Scientist: The surface this nanobody covers is a mostly helical patch, hydrophobic with acidic residues alongside, on an HP domain-containing protein from Euteleostomi.

The target sequence is MFPSWEHTEDVAEITEMDTEVSNQITLVEDVLAKLCKTIYPLADLLARPLPEGVHPLKLEIYLTDEDFEFALDMTRDEYNTLPAWKQVNLKKAKGLF

The starting nanobody is QVQLVESGGGSVQAGGSLRLSCAASGYTDSIEYMAWFRQAPGKGDERVAVILLSFGLTNYADSVKGRFTISQDNAKNTVYLQMNSLKPEDTALYYCASRGGGGGDYEWDNWGQGTQVTVSS

The predicted pose of the binder on its target:
Amino acid sequence: MFPSWEHTEDVAEITEMDTEVSNQITLVEDVLAKLCKTIYPLADLLARPLPEGVHPLKLEIYLTDEDFEFALDMTRDEYNTLPAWKQVNLKKAKGLF
Amino acid sequence: QVQLVESGGGSVQAGGSLRLSCAASGYTDSIEYMAWFRQAPGKGDERVAVILLSFGLTNYADSVKGRFTISQDNAKNTVYLQMNSLKPEDTALYYCASRGGGGGDYEWDNWGQGTQVTVSS
């Protein structure tokens, strides 16, 4: 059973700056990003029940960059610079938490 | 197969208000998003406001936040743009667009002809 936190995407997805040094997952990102990342329409991530297999506290990882900017009103890169409490507040305000 | 018709444009003095309408007809069941765009003379298109119809989630360009409001009337397949505190720089051809929600492609499939808004100082 693979850890539920692991995923990859065609669009580069880096979780935090602190992971840059341990960006040893470059191997994983390159190989698995395209094959493992699942993209969902924003409406599906706002609906309940959620799609099978999604992490309910990290719904934003399943969005295209375009839907991400629409929902959260910033780029994914900008969002990733925010402290966790701001990230949570933004998601709560939009129904993504 | 989707037709979009805008109305409500006109001339108004700065500080005034207008309400635009965009009525959708045809195969409207496929529409997930509707938006208002504008094009001022000699400038590129600006996406002014977007609404996800199924949940009413909205997004606005920074230039209009707090002044413009997009809303919907589900019974009439119509979205509105309420424009308050209008400025001369809001002068533009305003037109609506629609798209579906799937496919991972963020393309606007249908476009209206537009309605002119002119704001005089």

Numbering runs sequentially along each chain, with no antibody scheme. How do they meet?

Colleague: All structures and binding effects here are computed, not measured. The target's Phe70 is surrounded by the binder's Tyr33, Val50, Leu52, Leu57 and Asn59. The binder's Phe55 covers the target's Ala43, Leu46 and Ala47, while its Lys65 forms a salt bridge with the target's Asp73.

Scientist: I'll name each replacement by its binder position. Would changing leucine 52 to phenylalanine give me a better binder?

Colleague: No, a worse one, by prediction. Leu52, in CDR2, nestles against the target's Leu42, Ala43 and Phe70, whereas the variant has no reliable placement. A rigid ring may be too bulky for that space.

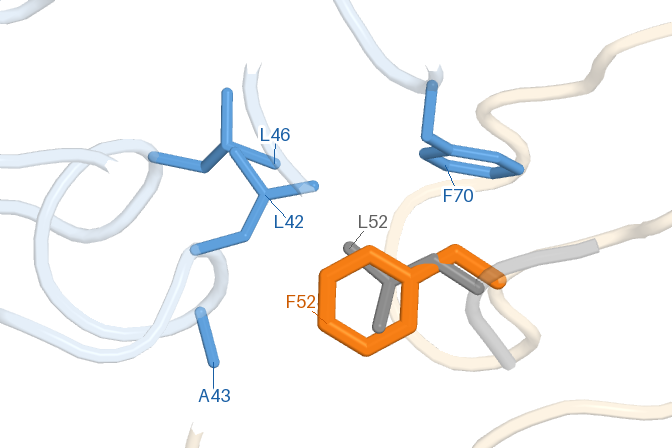
Leucine 52 to phenylalanine near the target's Leu42, Ala43, Leu46 and Phe70, with the old side chain gray, the new one orange and target residues blue. Dashes in these pictures mark polar contacts in a single prediction; the discussion ignores those that don't recur across predictions.

Scientist: What does asparagine 59 to tyrosine do to the strength of the complex?

Colleague: It is predicted to weaken it greatly. Asn59, in CDR2, rests against the target's Phe70 and hydrogen bonds to both that residue's backbone and Asp73. With tyrosine, the docking is uncertain. Its hydroxyl probably reaches too far to replace the short amide.

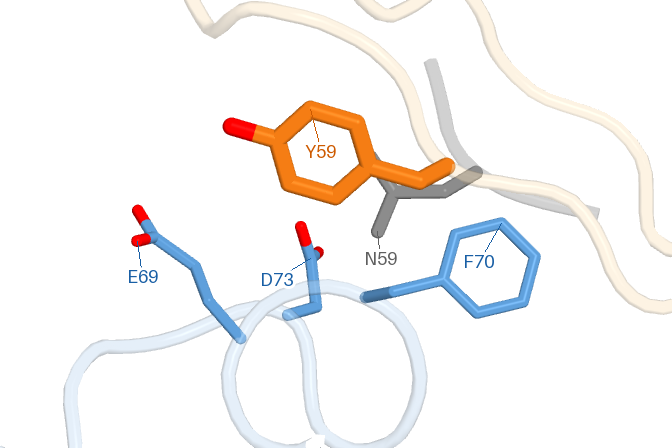
Asparagine 59 to tyrosine, with the target's Glu69, Phe70 and Asp73.

Scientist: Is asparagine 59 to isoleucine a neutral change?

Colleague: No, it is computed to be very detrimental, and no dependable pose emerges. Isoleucine is closer in size, but its side chain cannot hydrogen bond. Both replacements suggest that this position needs precisely placed polar atoms.

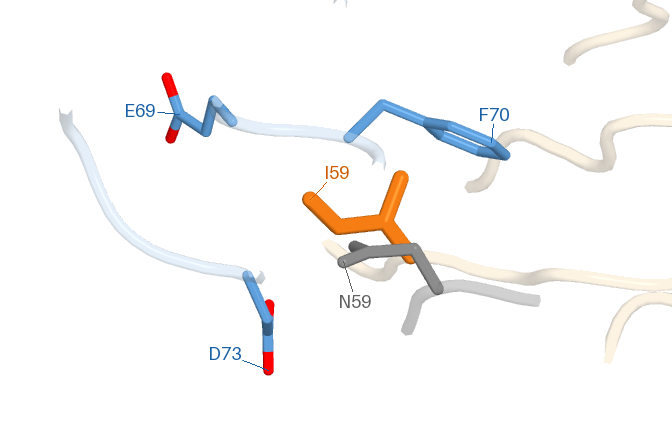
Asparagine 59 to isoleucine, with the target's Glu69, Phe70 and Asp73.

Scientist: What does glycine 101 to phenylalanine do to binding?

Colleague: It weakens predicted binding. Gly101, in CDR3, only grazes the target's Pro41, and the variant's position on the target is unclear. Glycine allows backbone angles that other residues resist, so the loop may depend on that freedom.

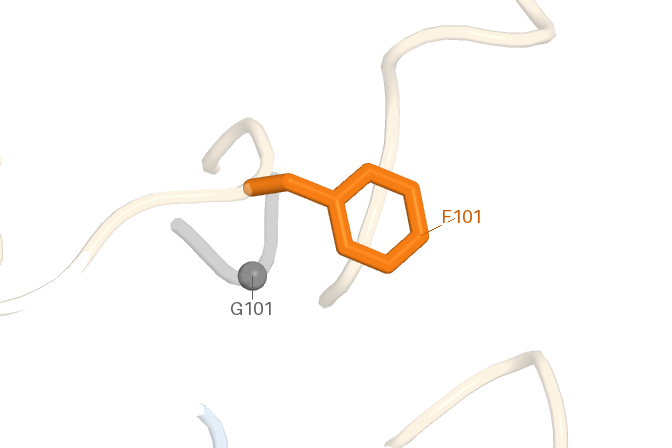
Glycine 101 to phenylalanine, with no target residue close enough to draw.

Scientist: Does the phenylalanine 55 to tyrosine variant bind less well than the parent sequence?

Colleague: Yes, it is expected to. Phe55, in CDR2, lies across the target's Ala43, Leu46 and Ala47, but the tyrosine variant cannot be placed with confidence. Those nonpolar side chains offer an added hydroxyl no partner, which may be the cost.

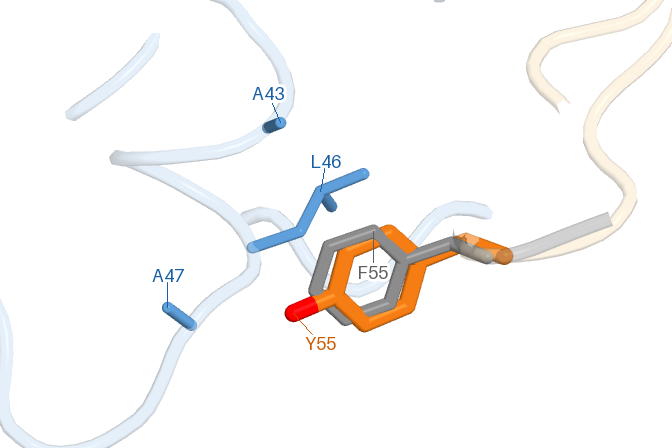
Phenylalanine 55 to tyrosine, with the target's Ala43, Leu46 and Ala47.

Scientist: Would ordering phenylalanine 55 to aspartate get me a better binder?

Colleague: No, the prediction is a far worse one, with no trustworthy arrangement of the complex. Aspartate removes the ring and presents a charge to the same greasy patch, where shedding its water would probably be expensive.

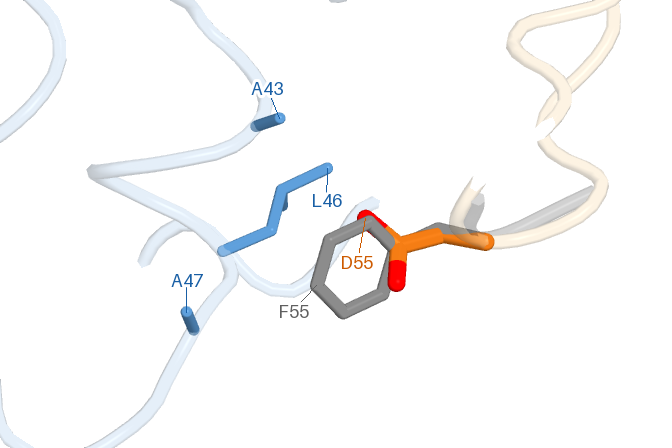
Phenylalanine 55 to aspartate, laid onto the parent's pose, with the target's Ala43, Leu46 and Ala47.

Scientist: How does phenylalanine 55 to tryptophan affect the strength of the complex?

Colleague: It lowers the computed strength and leaves the binding mode unresolved. Tryptophan is aromatic too, but its double ring may be too broad to settle where phenylalanine does.

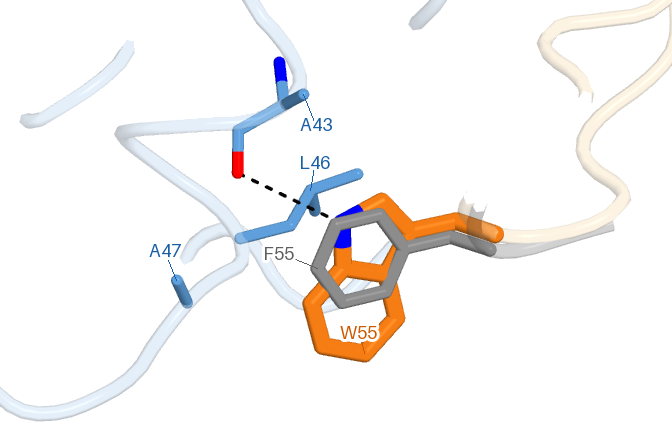
Phenylalanine 55 to tryptophan, with the target's Ala43, Leu46 and Ala47.

Scientist: Is phenylalanine 55 to isoleucine neutral as far as binding goes?

Colleague: No, it is predicted to be highly detrimental, again without a clear pose. Being hydrophobic seems insufficient here. A short, branched side chain probably cannot span the target's two alanines and leucine as a flat ring does.

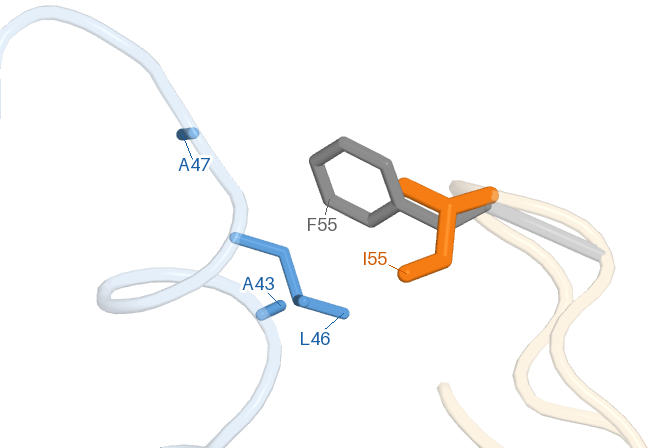
Phenylalanine 55 to isoleucine, laid onto the parent's pose, with the target's Ala43, Leu46 and Ala47.

Scientist: What happens to binding with glycine 101 to glutamate?

Colleague: It weakens in the model. The faint touch on the target's Pro41 disappears, and glutamate finds no lasting partner. So small a contact hardly explains the loss. Since a nonpolar ring and an acid both do worse, the loop may simply prefer glycine here.

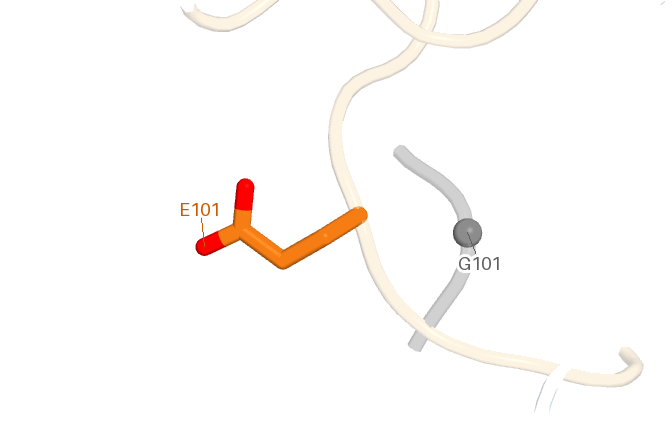
Glycine 101 to glutamate, with no target residue close enough to draw.

Scientist: Does the isoleucine 51 to leucine variant bind less well than the parent sequence?

Colleague: No, it is expected to bind about as well. Neither residue at this CDR2 position keeps contact with the target, and the two are alike in size and chemistry. The parent sequence is still the starting nanobody.

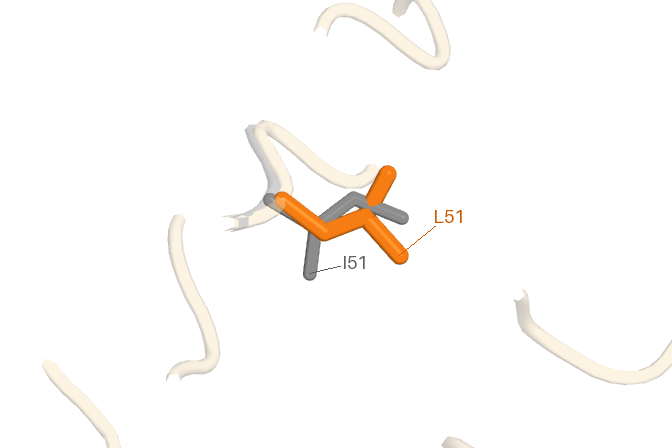
Isoleucine 51 to leucine, with no target residue close enough to draw.

Scientist: Would leucine 57 to aspartate give me a better binder than I have now?

Colleague: No, a much worse one, according to the prediction. Leu57, in CDR2, leans on the target's Phe70 and Ala71, while the aspartate variant has no convincing fit. A short, charged group is probably a poor cover for those nonpolar residues.

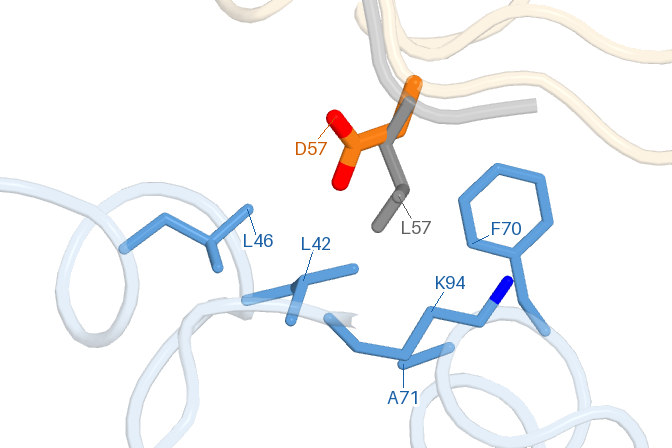
Leucine 57 to aspartate, with the target's Leu42, Leu46, Phe70, Ala71 and Lys94.

Scientist: What does valine 50 to alanine do to the strength of the complex?

Colleague: It is predicted to strengthen it. Both residues at this CDR2 position pack against the target's Phe70, so the contacts alone don't explain the gain. Perhaps the smaller side chain lets that ring sit more comfortably. Ala50 joins the parent sequence.

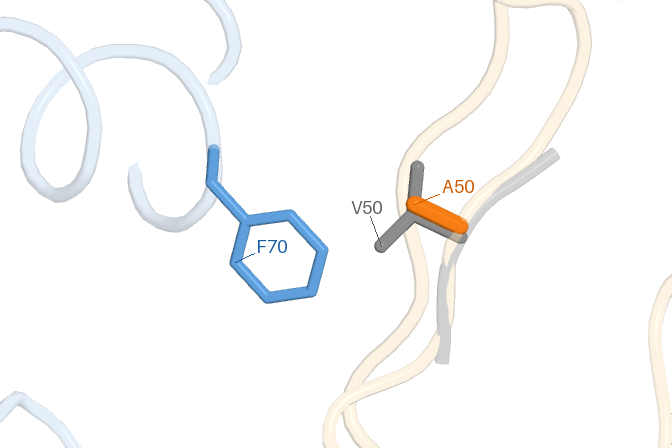
Valine 50 to alanine, with the target's Phe70.

Scientist: Is glycine 102 to isoleucine a neutral change?

Colleague: No, it is computed to be beneficial. Gly102, in CDR3, just brushes the target's Pro41, whereas isoleucine packs against both Ile39 and Pro41. The binder's Gly103 and Gly104 also gain backbone hydrogen bonds, to the target's Asp67 and Glu66 respectively. A hydrophobic anchor may steady the loop enough for these to form. Ile102 is carried forward with Ala50.

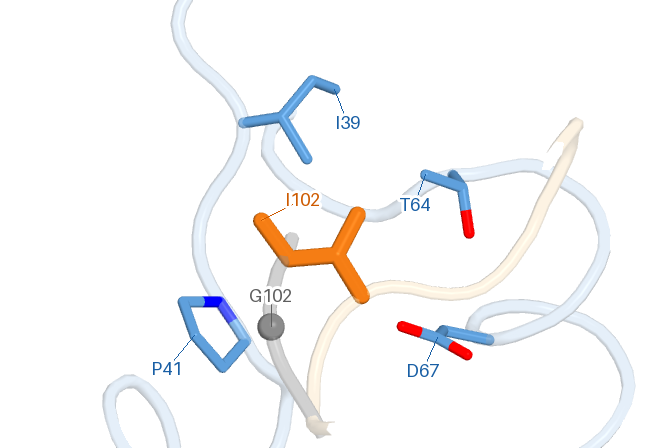
Glycine 102 to isoleucine, with the target's Ile39, Pro41, Thr64 and Asp67.

Scientist: What does tyrosine 33 to isoleucine do to binding?

Colleague: It weakens predicted binding sharply. Tyr33, in CDR1, presses on the target's Phe70, and with isoleucine the pose becomes doubtful. The shorter side chain probably cannot replace an aromatic wall beside that ring.

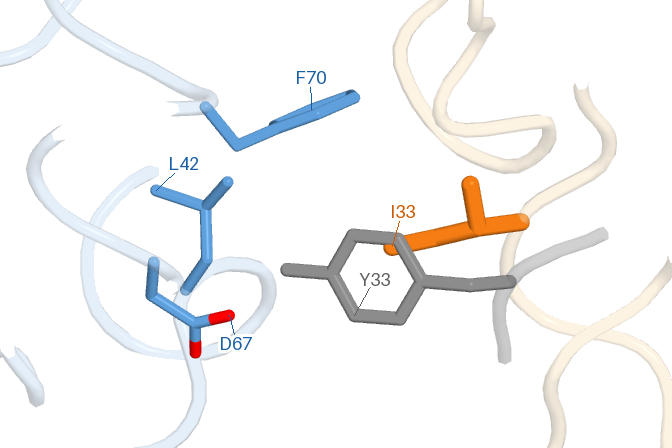
Tyrosine 33 to isoleucine, with the target's Leu42, Asp67 and Phe70.

Scientist: With Ala50 and Ile102 present, does isoleucine 51 to leucine bind less well than the parent sequence?

Colleague: No, the two are modelled as roughly equal. Either residue now skims the target's Phe70, apparently too lightly for the difference in branching to matter. Ile51 stays.

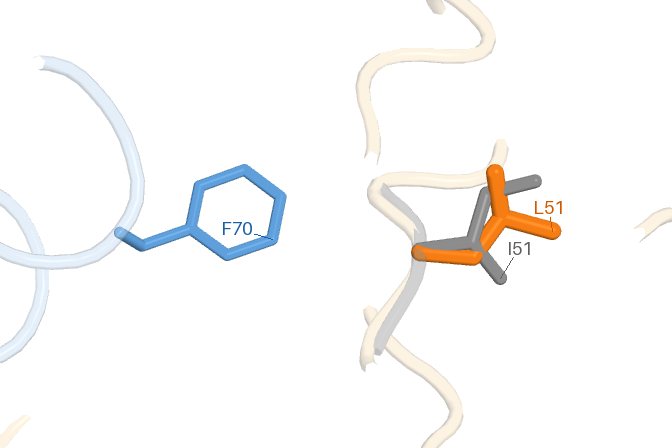
Isoleucine 51 to leucine, with the target's Phe70.

Scientist: Would ordering phenylalanine 55 to valine give me a better binder?

Colleague: No, a far worse one is predicted. Where phenylalanine covers the target's Ala43, Leu46 and Ala47, valine only just reaches Leu46. That supports the idea that this patch needs a ring's reach: the aromatic replacements cost less than the smaller ones, though none matches phenylalanine.

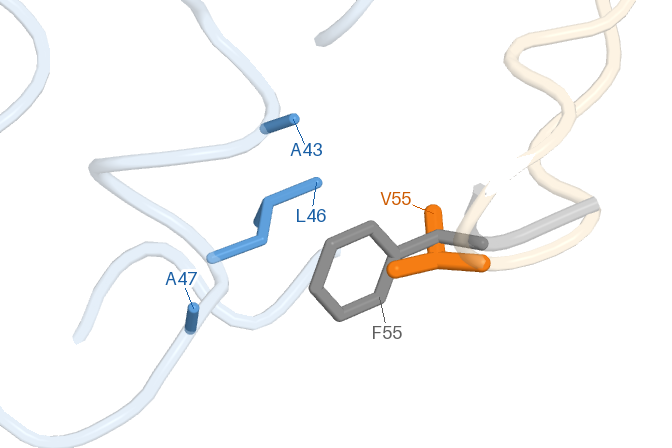
Phenylalanine 55 to valine, with the target's Ala43, Leu46 and Ala47.

Scientist: What does arginine 99 to tyrosine do to the strength of the complex?

Colleague: The computed strength falls a long way. In the parent sequence, Arg99 in CDR3 forms a salt bridge with the target's Asp67. The tyrosine variant has no well-defined docking, plausibly because an uncharged ring cannot supply that pairing.

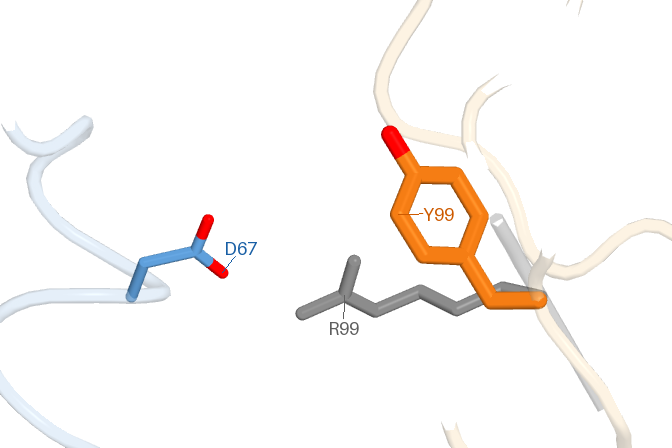
Arginine 99 to tyrosine, laid onto the parent's pose, with the target's Asp67.

Scientist: Is leucine 57 to methionine neutral for binding?

Colleague: No, it is expected to be beneficial. In the current parent sequence, Leu57 packs only against the target's Phe70. Methionine keeps that contact and also reaches Leu46, Ala71 and Lys94. Its longer, flexible chain seems to follow the surface better while staying nonpolar, unlike aspartate. Met57 enters the parent sequence.

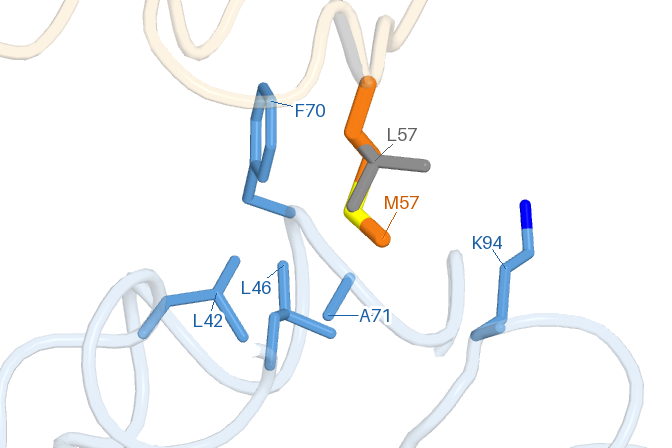
Leucine 57 to methionine, with the target's Leu42, Leu46, Phe70, Ala71 and Lys94.

Scientist: With Met57 in place, what does isoleucine 51 to leucine do to binding?

Colleague: Nothing notable; predicted binding holds steady. Both residues make only glancing contact with the target's Phe70. The binder's Ile102 regains a contact with the target's Ile39 that the parent sequence lacks at this stage, but without a clear benefit. Ile51 is retained.

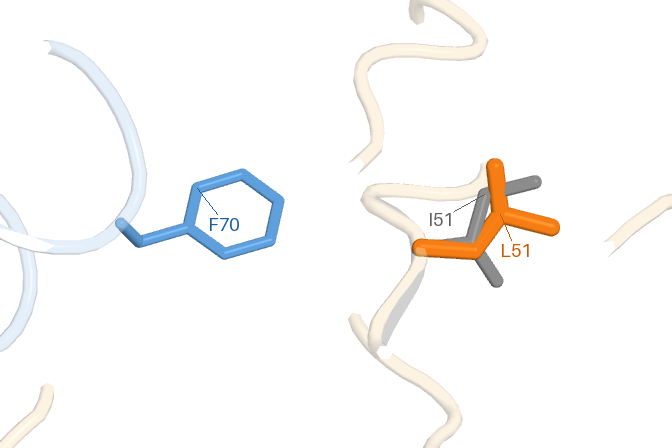
Isoleucine 51 to leucine in the Met57 background, with the target's Phe70.

Scientist: Which design comes out best overall?

Colleague: The one combining valine 50 to alanine, glycine 102 to isoleucine and leucine 57 to methionine. It is predicted to bind far better than the starting nanobody, with a confidently modelled interface, though whether it really binds is unknown.

Its sequence is QVQLVESGGGSVQAGGSLRLSCAASGYTDSIEYMAWFRQAPGKGDERVAAILLSFGMTNYADSVKGRFTISQDNAKNTVYLQMNSLKPEDTALYYCASRGGIGGDYEWDNWGQGTQVTVSS

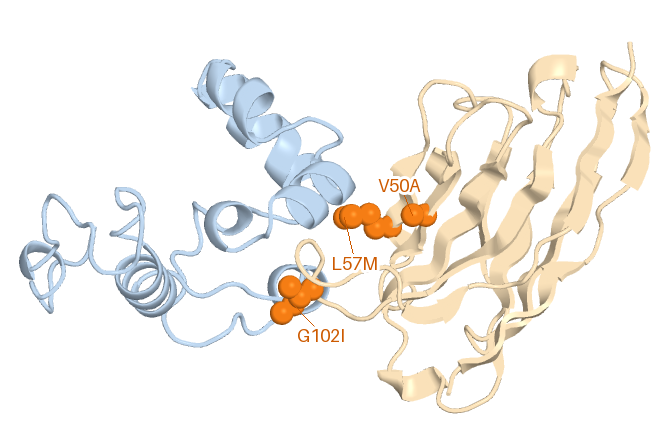
The whole final complex, with the target pale blue, the binder pale orange and the side chains that differ from the start as orange spheres.

Scientist: So what does this target want from a binder?

Colleague: The predictions favor a close, largely nonpolar enclosure for the target's Phe70. On the binder, that means aromatic Tyr33, small Ala50, aliphatic Leu52 and flexible Met57. They also favor a plain phenyl ring at binder position 55, across the target's Ala43, Leu46 and Ala47, and a hydrophobic Ile102 against the target's Pro41.

Around that core, they favor polar partners for the target's acidic residues. The binder's Asn59 and Lys65 engage Asp73, its Arg99 pairs with Asp67, and the backbone of its Gly103 and Gly104 bonds to Asp67 and Glu66. Position 65 is never varied, so its importance rests on the modelled contact alone.

On the binder, the predictions argue against aspartate at 55 or 57, either shrinking or enlarging Phe55, and added bulk at 52. They also discourage giving up the ring at 33, the amide at 59, the positive charge at 99 or the glycine at 101.